Designing a nanobody against an NTF2 family protein from Dyella

The target is a nuclear transport factor 2 (NTF2) family protein from the bacterium Dyella, possibly just one domain of it. Its site spans helices, strands and loops, and the binder is a 118-residue nanobody.

Target sequence: MDAEIALPLLETYAAAWSEPDSVKRLKMLEATWVADGTYYDPHVEVVGHQALADYMQGFQGNVPGGHFVYTTKPDGHHNFFRTHWKLLNEAKATLHVGTSFVQFTEEGRIARVTGFFGEPAAA

Starting nanobody: EVQLVESGGGLVQPGGSLRLSCAASDYRVIIIYMGWYRQAPGKGREFVAAIDLGGNINYADSVKGRFTISRDNSKNTVYLQMNSLRAEDTAVYYCAAISSEDPFKMYWGQGTQVTVSS

A model of the two together, with the target as the first chain:
Amino acid sequence: MDAEIALPLLETYAAAWSEPDSVKRLKMLEATWVADGTYYDPHVEVVGHQALADYMQGFQGNVPGGHFVYTTKPDGHHNFFRTHWKLLNEAKATLHVGTSFVQFTEEGRIARVTGFFGEPAAA
Amino acid sequence: EVQLVESGGGLVQPGGSLRLSCAASDYRVIIIYMGWYRQAPGKGREFVAAIDLGGNINYADSVKGRFTISRDNSKNTVYLQMNSLRAEDTAVYYCAAISSEDPFKMYWGQGTQVTVSS
């Protein structure tokens, strides 16, 4: 799967984290994720469109004005991609950074995201 | 849990100055974002100023040139110097922080009242 095809899907997925309209947020996930797709971060495992949309709504309540931007072009092989991101507020202050690994299906839908928070520790 | 304690609020005349401070009490986590929000009666909570993980400073347009944020990383403390205060700056000012461990959890202080009135 080419990065040029993956990027619009990844950008729509990222934008869902800051979409306040619950109907539109769910549609954005339905357009980008398989129905049984799984999201992981260090604190949770979330399965399916509605559960992820609800988790995103909780994020919006916890981090007012928070939104994600990618800081690198996605790169990958086969249907696996790695992405680096910043969490920004409405004034573009950097609140956090991280890395997410994305697995797509052969049909070009997100099946799994595995997120890591912060910079890796130095060796 | 990160605990935030604000201080320095009060009553001041228009054109006056106040200095707010906020100390994070949990020194076991790295605090990568510290900032200030404010909430006037009947209004939503609004961003004021922040210092991010790279040391970059951001201000809301309404306070640029009047407010200065600074941070003492050795004490996990952020300061807000507020000059040329106006009636519209009257609000409860909240300290906010995000630790390195969880970008999805913003910690909030209890708030300190700033009242600008003649």
């Amino acid at each position: 799967m080419d990065a040029e095809i993956a990027l619009p899907l990844l950008e729509t997925y990222a934008a869902a984290w800051s979409e306040p309209d619950s109907v539109k947020r769910l549609k954005m996930l339905e357009a980008t994720w398989v129905a049984d797709g799984t999201y992981y971060d260090p604190h949770v495992e979330v399965v399916g469109h509605q559960a992820l949309a609800d988790y995103m709504q909780g994020f919006q309540g916890n981090v007012p004005g928070g939104h994600f931007v990618y800081t690198t072009k996605p790169d990958g092989h086969h249907n696996f991609f790695r992405t680096h991101w910043k969490l920004l507020n409405e004034a573009k202050a950097t609140l956090h950074v991280g890395t997410s690994f994305v697995q797509f299906t052969e049909e070009g839908r997100i099946a799994r995201v595995t997120g890591f928070f912060g910079e890796p520790a130095a060796a | 849990e990160v605990q935030l304690v604000e201080s320095g609020g009060g009553l001041v005349q228009p054109g006056g100055s106040l200095r707010l401070s906020c100390a994070a009490s949990d020194y076991r986590v790295i605090i990568i974002y510290m900032g200030w929000y404010r909430q006037a009666p009947g209004k939503g909570r609004e961003f004021v100023a922040a210092i991010d993980l790279g040391g970059n400073i951001n201000y809301a347009d309404s306070v640029k040139g009047r407010f200065t944020i600074s941070r003492d990383n050795s004490k996990n403390t952020v300061y807000l110097q507020m000059n040329s205060l106006r009636a519209e700056d009257t609000a409860v000012y909240y300290c906010a922080a995000i630790s390195s461990e969880d970008p999805f959890k913003m910690y909030w202080g209890q708030g300190t009242q700033v009242t600008v009135s003649s």

Residues are numbered sequentially along each chain, not by an antibody scheme. All structures here are predictions, and every effect comes from a computed score for the interface, not from a measurement. Each trial alters the nanobody and is compared with the working design, the best so far.

What does Phe104Val do in the CDR3 loop? It is predicted to weaken binding. Phe104 rests against the target's Trp17, Tyr55, Phe59, Phe68 and Phe117, with a backbone hydrogen bond to Asn62. Valine is smaller and branched, perhaps a poor match for this aromatic pocket, and the variant cannot be placed reliably.

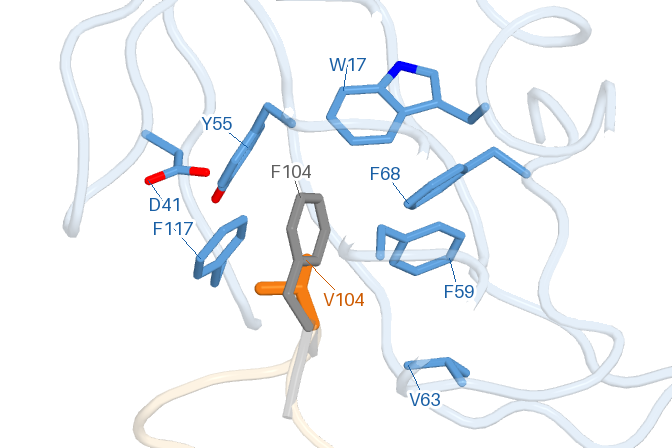
Phe104Val near target Trp17, Tyr55 and Phe59, with the old side chain gray, the new one orange and target residues blue. In every panel, a dashed line is a polar contact in that particular model; the discussion ignores those that don't recur across predictions.

How about a larger ring, with Phe104Trp? Predicted binding is much weaker. Tryptophan keeps the aromatic character but may be too bulky for the pocket, although no dependable pose emerges to confirm that.

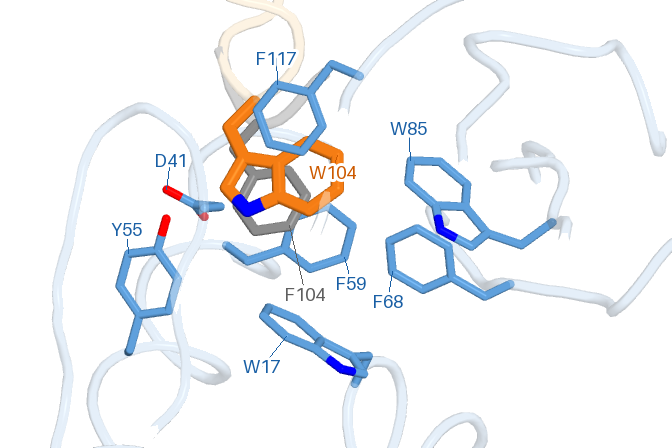
Phe104Trp with target Trp17, Phe59, Phe68 and Trp85.

What happens with Leu53Phe in CDR2? It is predicted to strengthen binding greatly. Leucine had no consistent contact, whereas phenylalanine lies against the target's Thr94, Val97 and Glu119 and makes a backbone-to-backbone hydrogen bond with Thr94. The broad ring probably covers surface that leucine could not, helping to seat the loop. Phe53 joins the working design.

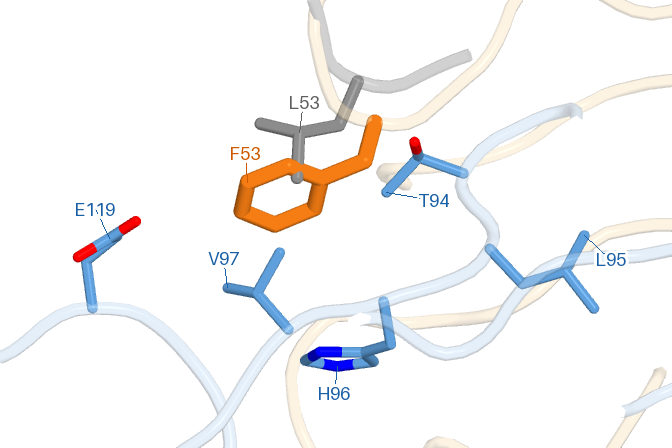
Leu53Phe with target Thr94, Val97 and Glu119.

Back in CDR3, what comes of Pro103Lys? The variant is far inferior by the score and has no reliable pose. Proline was touching the target's His96 and Phe117. Its rigid ring may shape the loop, while lysine brings flexibility and a charge to a largely nonpolar spot.

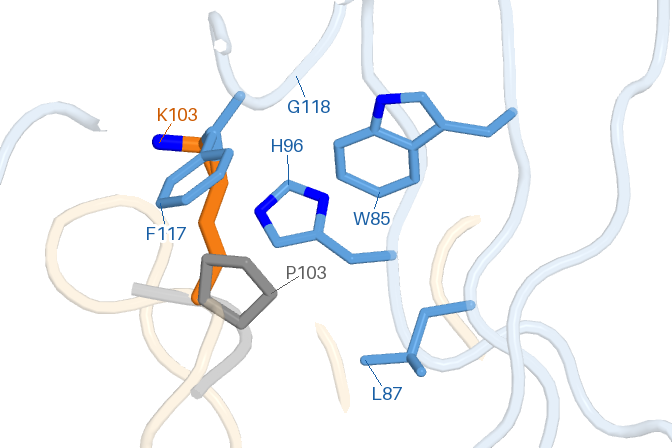
Pro103Lys with target Trp85, His96 and Phe117.

How does Asn58Tyr fare in CDR2? Predicted binding is about the same. Tyrosine keeps the contact with target Ala93 and adds Lys92, but the binder's Asp52 leaves Ala93 and its Phe53 loses both packing and hydrogen bond with Thr94. Gains and losses may cancel, and Asn58 stays.

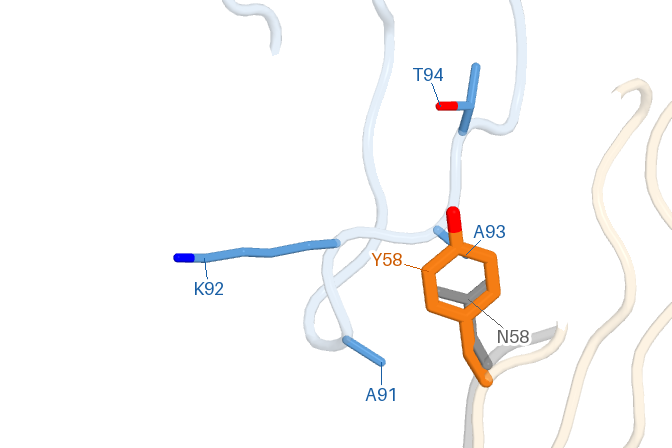
Asn58Tyr with target Lys92 and Ala93.

What if Ile32Val and Tyr33Thr in CDR1 are combined with Phe104Gly? The result is roughly level by the score and is not kept. Val32 still touches target His96. Thr33 stays against Leu95 and trades a hydrogen bond to Asn89 for bonds to the backbone of Thr94 and Leu95. Gly104 gives up the aromatic packing but retains the backbone bond to Asn62. The new CDR1 bonds might offset the emptied pocket, though the effects cannot be separated. Evidently the ring at 104 is dispensable in this combination.

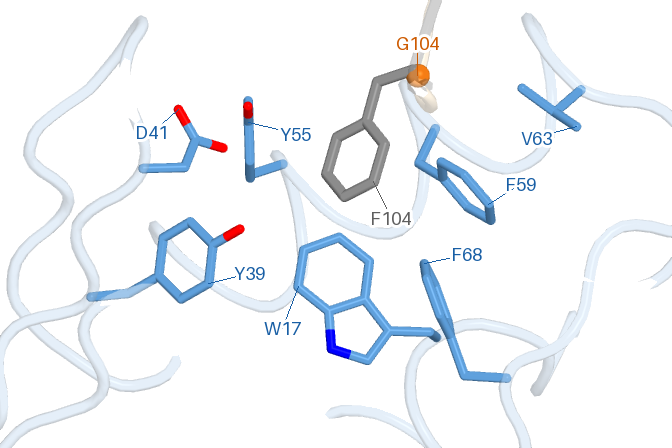
Phe104Gly with target Trp17, Tyr55, Phe59 and Phe68.

What is the effect of Met106Trp in CDR3? It is predicted to weaken binding sharply. Methionine lay against target Leu95, and the variant finds no convincing position. A flexible chain may fit here where a large, rigid ring cannot.

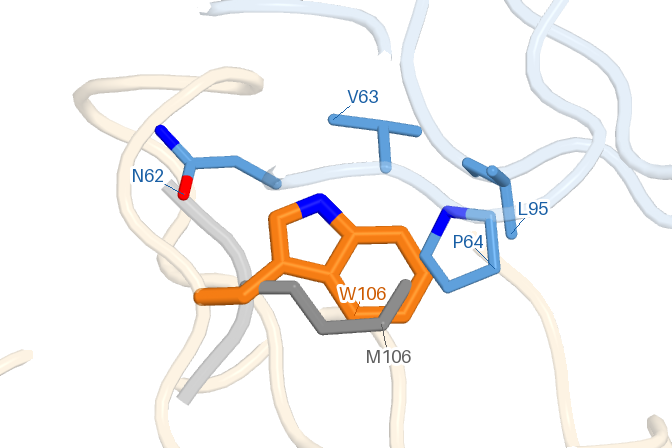
Met106Trp with target Val63, Pro64 and Leu95.

And Asp52Pro and Tyr59Asn in CDR2, together with Asp102Leu in CDR3? Predicted binding is far weaker, with the pose left uncertain. Asp52 touched the target's Ala93 and Thr94 and hydrogen-bonded to the Thr94 backbone, Asp102 touched His43, and the binder's Tyr59 had no lasting contact. Proline could disrupt that bond and distort CDR2, but no single replacement can be blamed.

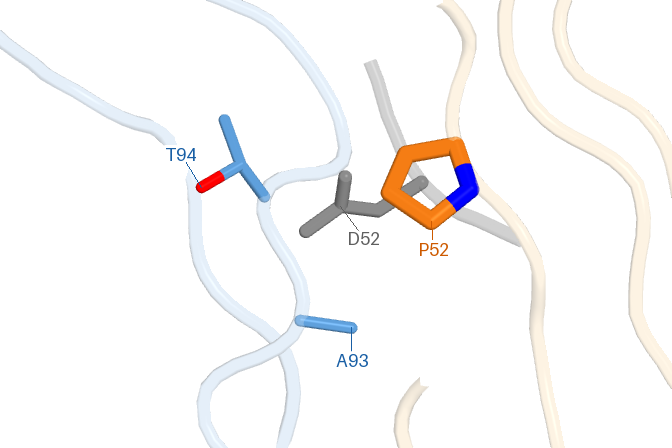
Asp52Pro beside target Ala93 and Thr94, with the variant laid onto the earlier design's pose.

Where does Ile98Tyr in CDR3 lead? It is much inferior by the score. Isoleucine touched target Leu95, and tyrosine also reaches Val63 and His96. Nearby, the binder's Asp102 gains a hydrogen bond to His43, but its Tyr33 and Glu101 lose theirs to Asn89 and His43. The ring may nudge its neighbors out of place, so extra contacts need not mean a better fit.

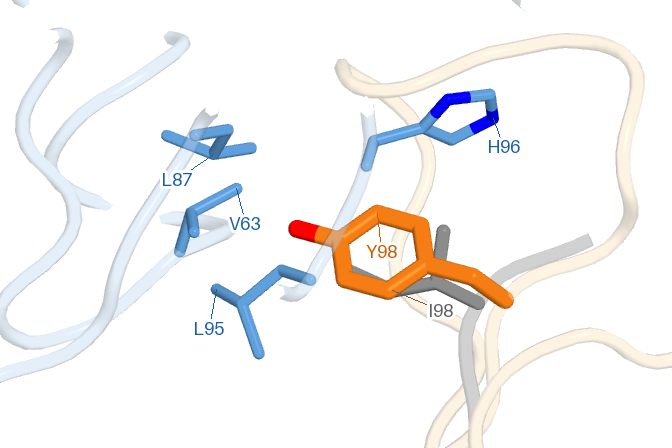
Ile98Tyr with target Val63, Leu95 and His96.

What do Tyr33Ser, Asp52Ile and Phe104Ile do together? They are predicted to weaken binding greatly, and no trustworthy pose results. The side chains that bonded to the target's Asn89 and Thr94 are both replaced, as is the ring in the aromatic pocket. Any of these losses could contribute.

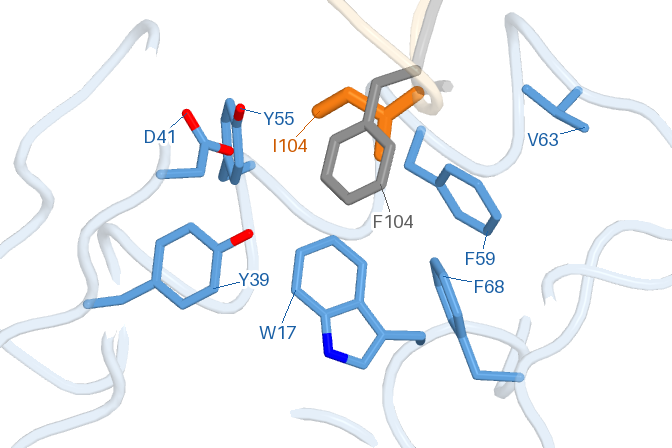
Phe104Ile with target Trp17, Tyr55, Phe59 and Phe68.

How do Phe53Trp, Ile98Leu and Phe104Leu compare? The combination is inferior by the score. Trp53 keeps the old contacts and adds target His96, while Leu98 still meets Leu95. Leu104 holds on to Trp17, Tyr55, Phe59 and Asn62 but no longer reaches Phe68. Poorer pocket filling is possible, but with additional contacts appearing at the target's Asn62 and Val63, the cause is unclear.

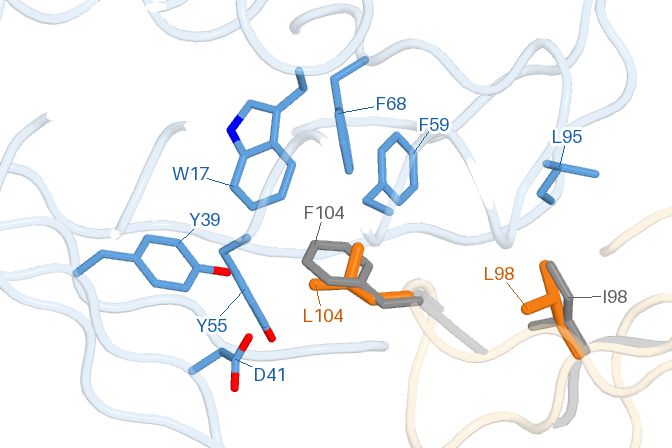
Phe104Leu and Ile98Leu with target Trp17, Phe59, Phe68 and Leu95.

What about a charge, with Ile98Arg? Predicted binding is much weaker, and the binder has no settled placement. Arginine is long and costly to bury beside target Leu95, where isoleucine sat. Together with the tyrosine result, this suggests that position 98 suits a compact, nonpolar side chain.

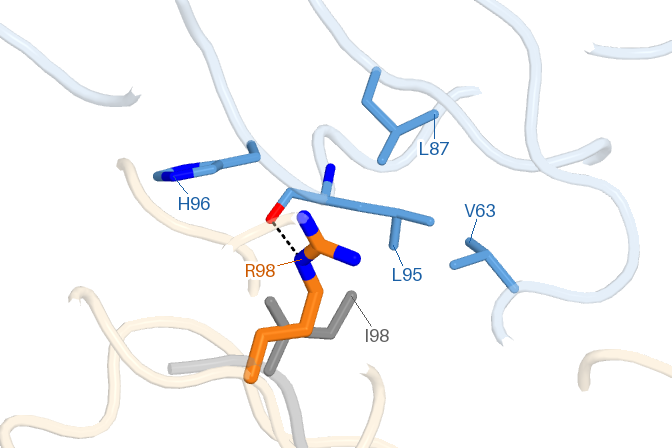
Ile98Arg with target Val63, Leu87 and Leu95.

What does Ile32Thr do in CDR1? It is predicted to strengthen binding. Isoleucine pressed against target His96, whereas the smaller, polar threonine only grazes Leu95 and His96. Relief of crowding is conceivable, but the contacts do not explain the gain. Thr32 is carried forward.

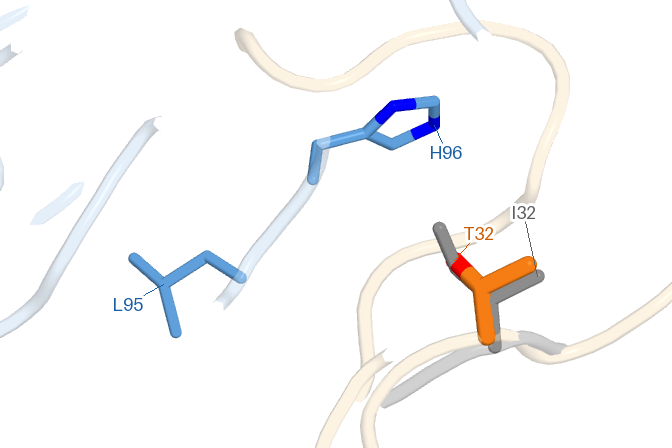
Ile32Thr with target Leu95 and His96.

Returning to CDR2, how does Phe53Val perform? It is far inferior by the score. Valine keeps the contact and backbone hydrogen bond with target Thr94 but loses His96 and Val97. Since the bond survives, the ring's reach across the strand probably accounts for much of its value.

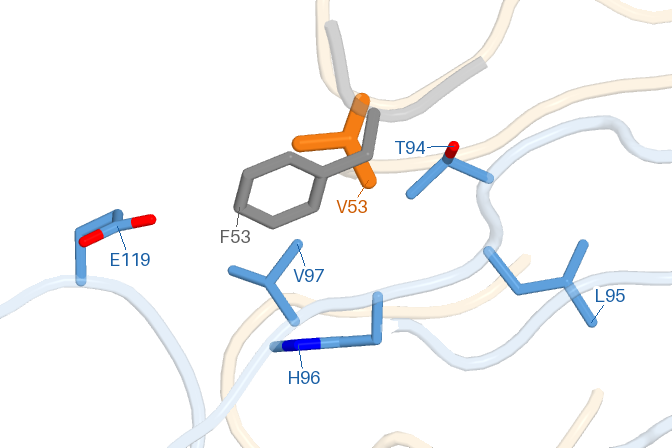
Phe53Val with target Thr94, His96 and Val97.

What follows from Tyr33Phe, Gly54Phe and Ser100Glu, one in each CDR? Predicted binding is stronger. Phe33 loses the hydrogen bond to target Asn89 but stays on Leu95, and Glu100 preserves the backbone bond to His96. Where glycine had no regular contact, Phe54 lies against Lys86, Thr94 and Val97, and the neighboring Phe53 regains Glu119. The added ring is a plausible contributor, though it is not tested alone. All three enter the working design.

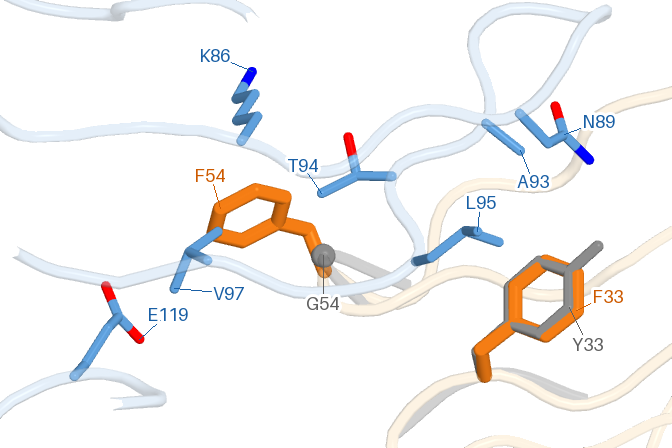
Tyr33Phe and Gly54Phe with target Lys86, Asn89, Thr94, Leu95 and Val97.

And what of Ile31Leu in CDR1? Predicted binding is essentially unchanged. Neither side chain makes a persistent contact, which may explain the indifference, although the binder's Thr32 gains a hydrogen bond to the backbone of target Leu95. Ile31 stays.

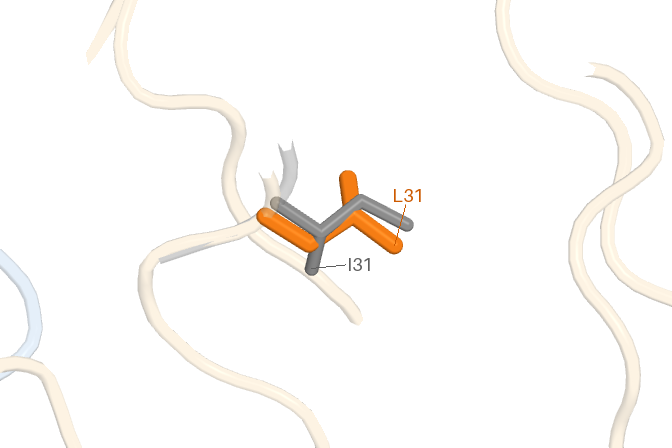
Ile31Leu, with no target residue close enough to be drawn.

The best design overall carries Ile32Thr, Tyr33Phe, Leu53Phe, Gly54Phe and Ser100Glu. It is far superior to the start by the score, and its interface is confidently predicted.

Final nanobody: EVQLVESGGGLVQPGGSLRLSCAASDYRVIITFMGWYRQAPGKGREFVAAIDFFGNINYADSVKGRFTISRDNSKNTVYLQMNSLRAEDTAVYYCAAISEEDPFKMYWGQGTQVTVSS

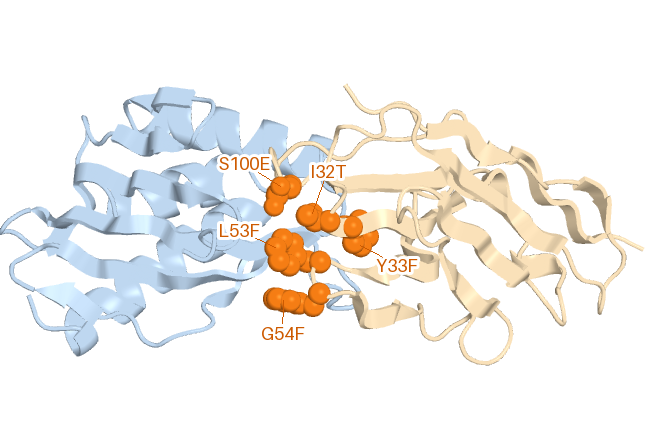
The final complex, with the target pale blue, the binder pale orange and side chains that differ from the start as orange spheres.

So what does this target want? The predictions favor a binder that covers the target's Ala93 to Val97 while reaching into its aromatic pocket. In CDR2, they favor phenylalanine at 53 over leucine or valine, alongside Asp52 bonding to the Thr94 backbone. Phe54 extends this patch and Phe33 meets Leu95, though both are supported only in combination with Glu100. Position 32 prefers small, polar threonine to isoleucine.

In CDR3, the predictions favor compact, nonpolar Ile98 and flexible Met106 near target Leu95, and rigid Pro103 against His96 and Phe117. Binder positions 99 to 101 supply backbone hydrogen bonds to His96 and His43. Phenylalanine at 104 suits the pocket better than valine or tryptophan, although glycine is tolerated alongside other replacements. The main things to avoid are tyrosine or arginine at 98, lysine at 103, tryptophan at 104 or 106, and valine at 53 or 104.